The target is a Mop domain-containing protein.

Target sequence: MAAHKASRRTVCKIWLEHEGRPLLGRGGADILEAIENEGSISGASKKLGMSYRYVWNYLERMRRILGRPVVRAFKGGKKGGGAELTELGKNLLREYRRMEAYVVGLLGDEEYWEAVGLRISARNTLKGIVKEVEKGEITAKVKVEVEAPTLVTALISREAVEELDIKVGDQVKAVIKATEVMIAKDDQ

Starting binder: EDIKPFLVIEQEVNISGPVKVPPLSLDGGSASVTFTLETDLNDPDFEEKAKELVDEVKSFNEKLDQ

All structures and outcomes here are a model's predictions, not laboratory measurements.

## Variant 1: F6→Y + Q11→D

In the binder's first strand, F6 lies against target W15 and E17, and Q11 hydrogen-bonds to target T10. The variant is less likely to bind, by the model. No reliable pose emerges, so the structure cannot say which mutation is responsible.

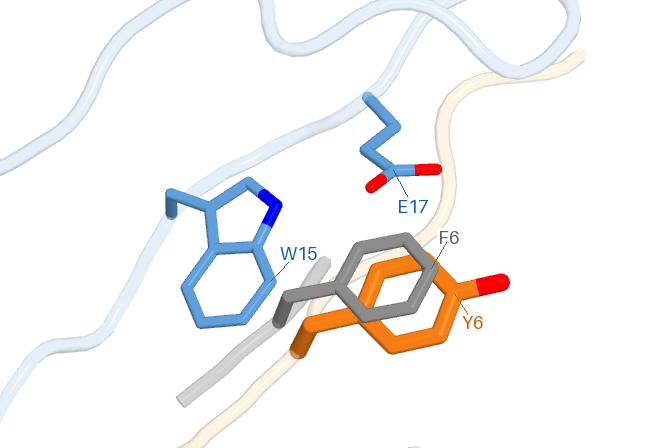
F6→Y beside target W15 and E17, with the old side chain gray, the new one orange and target residues blue. In every panel, a dashed line is a polar contact in that particular model; the description keeps to bonds found in a majority of the models.

## Variant 2: L7→R + N14→V

Binder L7 touches target V103, while N14 pairs its backbone with target S7. Predicted affinity is far lower, and the binder's placement is uncertain. One plausible cost is putting a charged arginine against a hydrophobic surface.

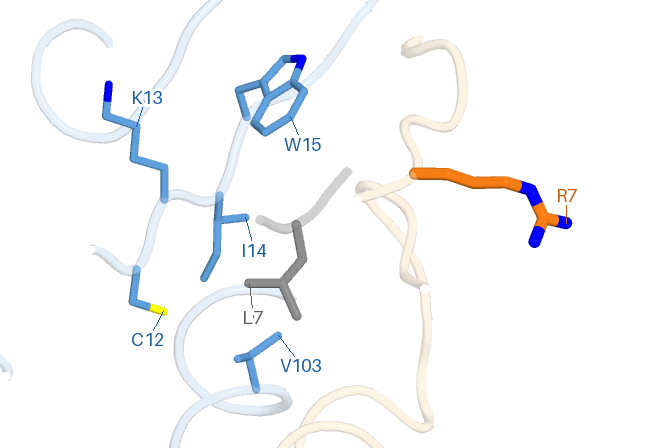
L7→R overlaid on the parent's pose, near target I14, W15 and V103.

## Variant 3: D2→G + I3→V

In the binder's opening loop, D2 grazes target E17, H18 and E19, and I3 contacts target L16, H18 and L92. Predicted affinity is about the same. G2 makes a backbone hydrogen bond to target H18, while V3 keeps L16 and L92, perhaps an even trade. The parent is retained.

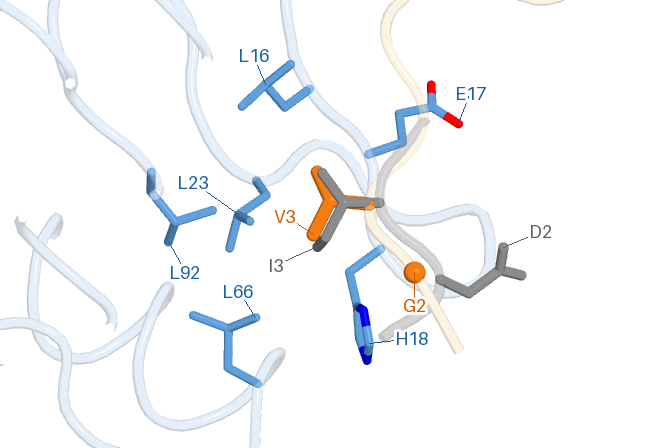
D2→G + I3→V among target L16, H18 and L92.

## Variant 4: E10→K + V13→L

Binder E10 pairs with the backbone of target V11, and V13 rests against target R8. These mutations are predicted to impair binding. Without a dependable pose, the cause remains open.

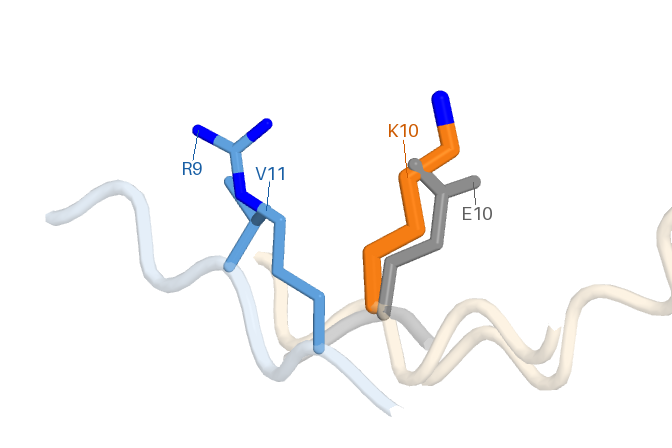
E10→K beside target R9 and V11.

## Variant 5: K58→N + L64→F

On the binder's helix, K58 forms a salt bridge with target D109. L64 touches target H4 and A6, and its backbone hydrogen-bonds to H4. The model finds this variant much less likely to bind and cannot place it reliably. Asparagine lacks the charge for the bridge, and phenylalanine may fit poorly where leucine sat.

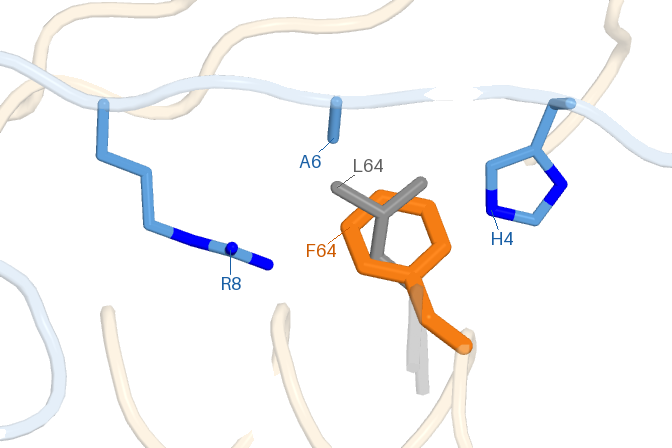
L64→F overlaid on the parent's pose, near target H4, A6 and R8.

## Variant 6: E47→R + N61→M

Binder E47 hydrogen-bonds to target Y102 and touches L106, while binder N61 hydrogen-bonds to and lies against target R8. Predicted affinity falls sharply, with no convincing pose. Disturbing these polar contacts along the helix may contribute.

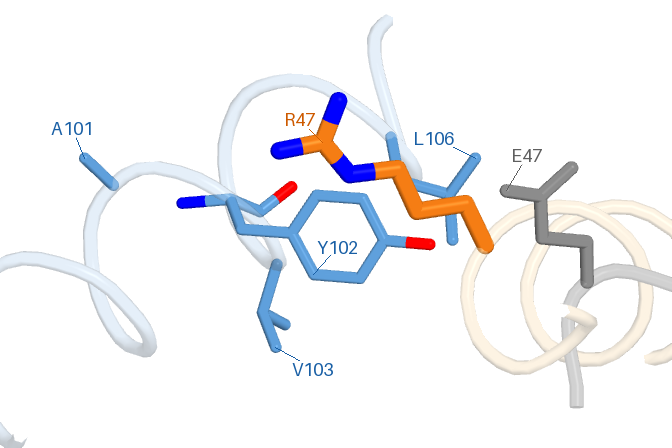
E47→R overlaid on the parent's pose, near target Y102 and L106.

## Variant 7: Q11→V + N61→K

Binder Q11 and N61 hydrogen-bond to target T10 and R8, respectively. By the model, the variant is about as likely to bind as the parent, which stays. In a different pose, the new valine only brushes the target, while K61 lies against R8 and hydrogen-bonds to T10, possibly replacing the glutamine's bond.

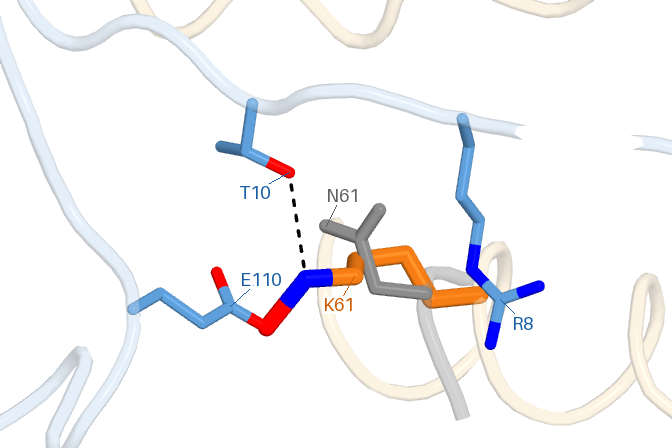
N61→K near target R8, T10 and E110, with the parent overlaid on the new pose.

## Variant 8: L7→M + E12→R

Binder L7 contacts target V103, and E12 holds target R9 through backbone pairing and a salt bridge. Predicted affinity is essentially unchanged, and neither mutation is kept. M7 reaches target C12 and I14 as well as V103, while R12 keeps only the backbone pairing. Added hydrophobic contact may offset the lost bridge, or the bridge may matter little.

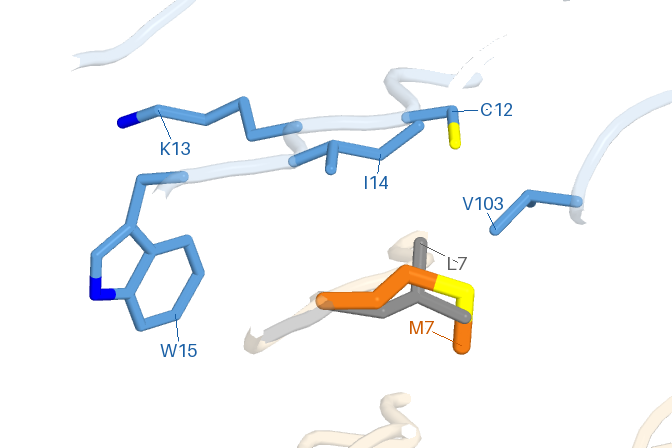
L7→M among target C12, I14 and V103.

## Variant 9: V8→E + T34→I

Binder V8 pairs with the backbone of target K13 and leans on W15. T34, in the binder's fourth strand, has no lasting target contact. The pair is predicted to improve binding greatly, and this variant becomes the parent.

E8 keeps the valine's contacts, and I34 still has no steady partner. Elsewhere, binder I3 gains target L66 and P5 gains L16, although binder L41 and F46 lose hydrophobic contacts and D2 nears the like-charged target E19. Glutamate may complement the positive K13, and isoleucine may stabilize its own strand, but the contacts do not clearly explain the gain.

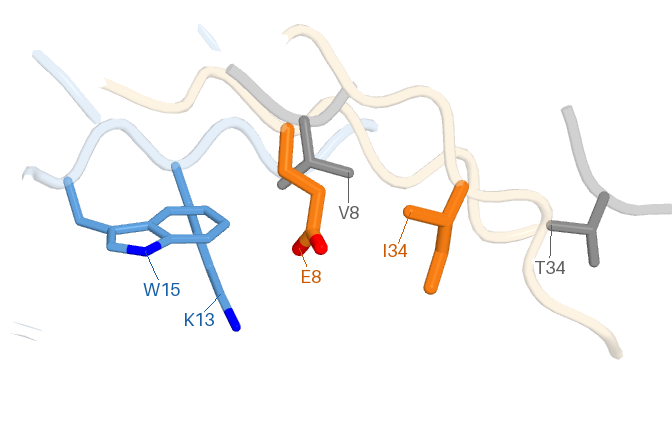
V8→E + T34→I, with target K13 and W15.

## Variant 10: F6→Y + E47→F

In the new parent, F6 touches target W15 and E17, and E47 touches target Y102. Predicted affinity is much lower. Y6 adds a hydrogen bond to target E17 and F47 adds contact with M99, but the pose shifts. Binder I3 loses target L66 and L92, and P5 loses L16, which may outweigh the additions.

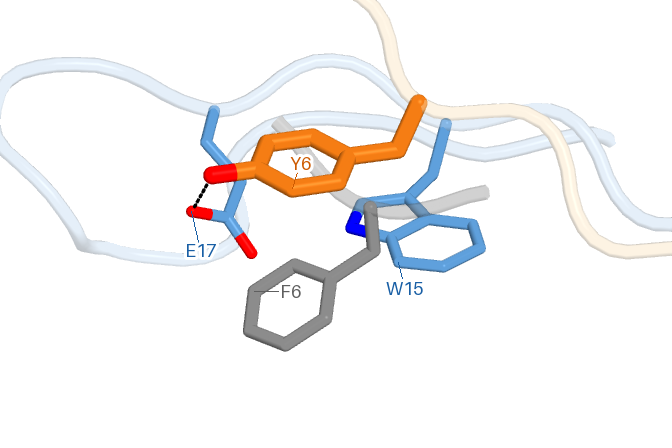
F6→Y against target W15 and E17.

## Variant 11: I15→L + L64→Y

Both binder residues meet target H4, I15 by packing and L64 through a backbone hydrogen bond. The variant is far less likely to bind, by the model. L15 now touches target A6 and Y64 touches R8, suggesting that letting go of H4 is costly.

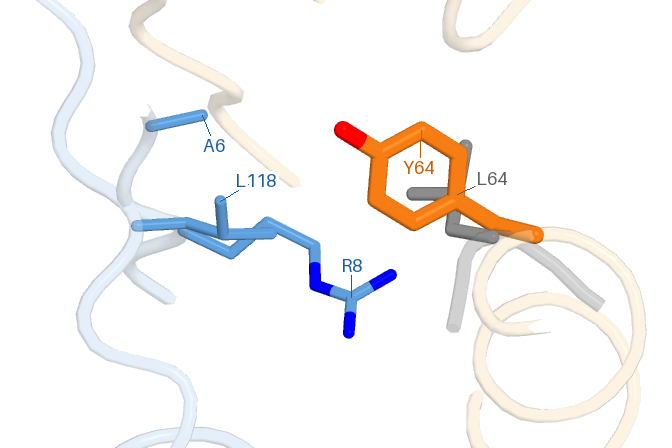
L64→Y near target A6, R8 and L118, with the parent overlaid on the new pose.

## Variant 12: E12→Y + N61→M

Binder E12 pairs with, lies against and forms a salt bridge to target R9, while N61 contacts target R8. The mutations are predicted to impair binding severely. Both new residues keep those partners, but the bridge is gone and the pose shifts. Binder I15 loses target H4, and S16 loses its backbone pairing with target K5. Fraying at this end of the strand may explain the drop.

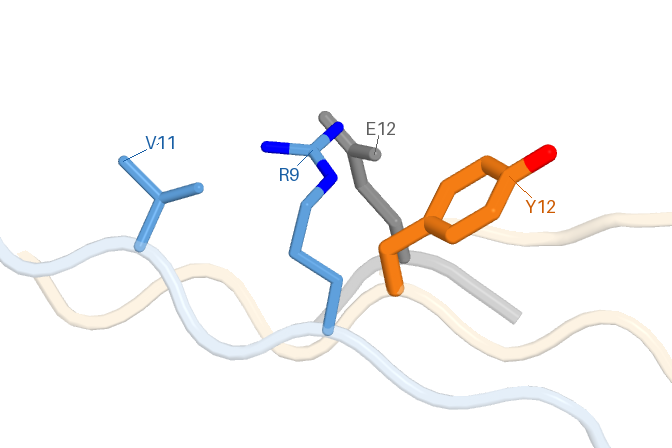
E12→Y beside target R9 and V11.

## Variant 13: L64→D + D65→L

At the end of the binder's helix, L64's backbone hydrogen-bonds to target H4, and D65 forms a salt bridge with target R8. Predicted affinity is far lower, and no pose is trustworthy. The swap probably mismatches both sites, putting charge where leucine sat and removing R8's acidic partner at position 65.

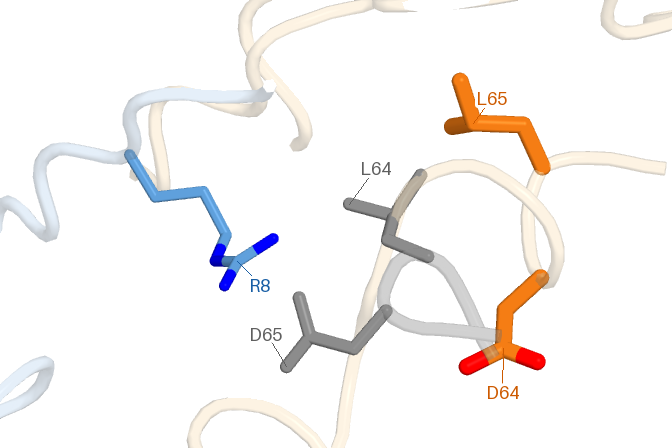
L64→D + D65→L overlaid on the parent's pose, near target R8.

## Variant 14: P5→V + E12→F

Binder P5 touches target L16 and M99, and E12 makes its backbone, packing and ionic contacts with target R9. The model rates this variant more likely to bind, and it becomes the parent.

V5 keeps the proline's partners. F12 gives up the bridge but stays paired with target R9 and lies across both R9 and V11. Binder L41 gains target L16 and E47 bridges to target R98, while I3 loses target H18 and L92. Valine suits a strand better than proline, and the ring covers more surface, so either could help. Tyrosine at 12 fared poorly alongside a different mutation, so an aromatic ring alone is no guarantee.

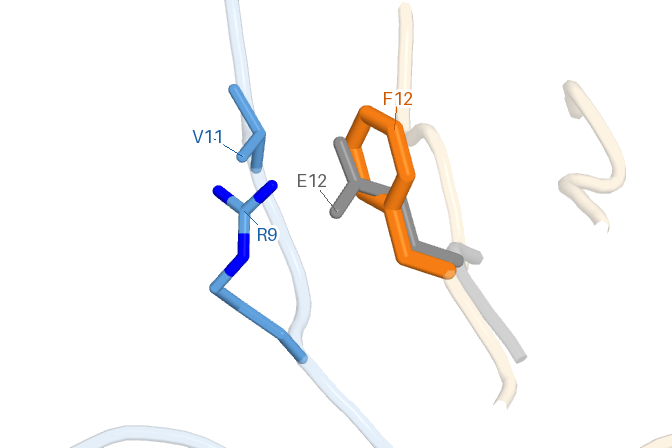
E12→F beside target R9 and V11.

## Variant 15: L7→W + L64→D

Binder L7 sits against target I14 and V103. L64 touches target A6 and R8, with its backbone bonded to H4. Predicted affinity drops steeply, leaving no credible pose. Tryptophan may be too bulky for its site, and aspartate cannot supply leucine's nonpolar packing.

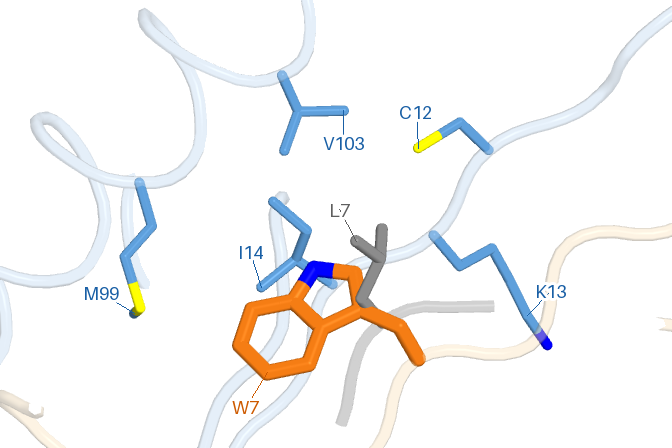
L7→W overlaid on the parent's pose, near target I14, M99 and V103.

## Variant 16: E1→D + L41→F

These binder loop residues touch target H18 (E1) and target L16 and E95 (L41). Predicted affinity hardly changes, so the parent stands. D1 forms a salt bridge with target R68 and F41 adds L92, but binder N42 and L64 lose packing contacts, perhaps cancelling the gains.

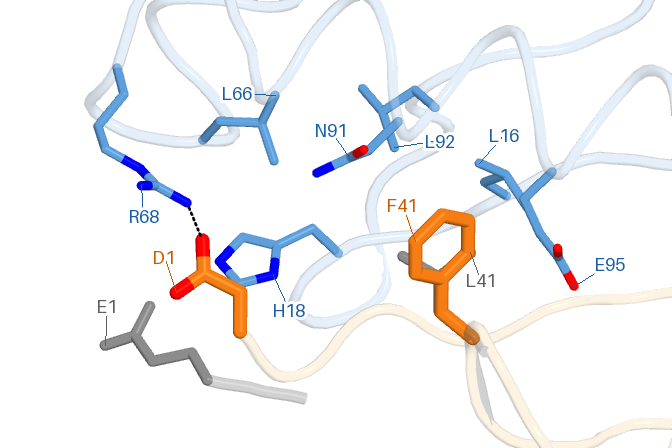
E1→D + L41→F near target L16, H18, R68, L92 and E95, with the parent overlaid on the new pose.

## What the predictions favor

The best design is variant 14, carrying P5→V + V8→E + E12→F + T34→I. Its interface is confidently modelled, and its predicted affinity is far higher than the starting binder's.

Final binder: EDIKVFLEIEQFVNISGPVKVPPLSLDGGSASVIFTLETDLNDPDFEEKAKELVDEVKSFNEKLDQ

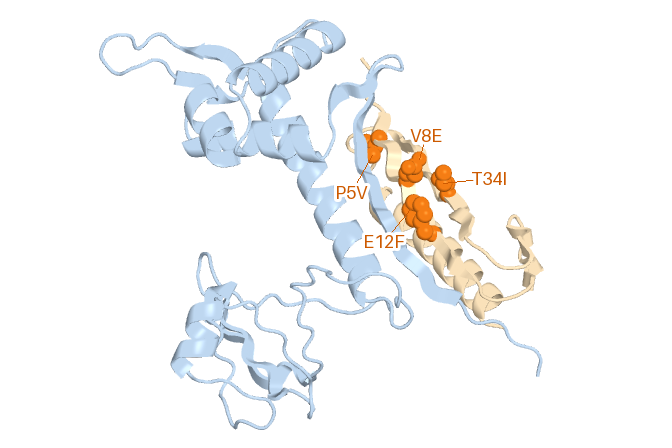
The final complex, with the target pale blue, the binder pale orange and side chains that differ from the start as orange spheres.

The predictions favor a binder whose residues 4 to 16 pair backbone to backbone with target E17 to K5, supported by a helix that meets target M99, Y102, V103, L106 and L107. Since mutations always came in pairs, individual preferences remain inferences.

Binder positions 3, 5 and 7 suit moderately sized hydrophobic side chains facing target I14, L16, M99 and V103. On the strand's other face, the favored set is F6 against target W15, E8 in a salt bridge with target K13, and F12 over target R9 and V11. Near target H4 and R8, the model favors keeping binder I15, L64 and an acidic D65, with a polar residue at 61. Glutamate at binder 47 complements target R98.

The binder changes to avoid are those seen only in variants with lower predicted affinity, especially arginine or tryptophan at 7, tyrosine at 6, arginine or phenylalanine at 47, methionine at 61, and aromatic or acidic residues at 64.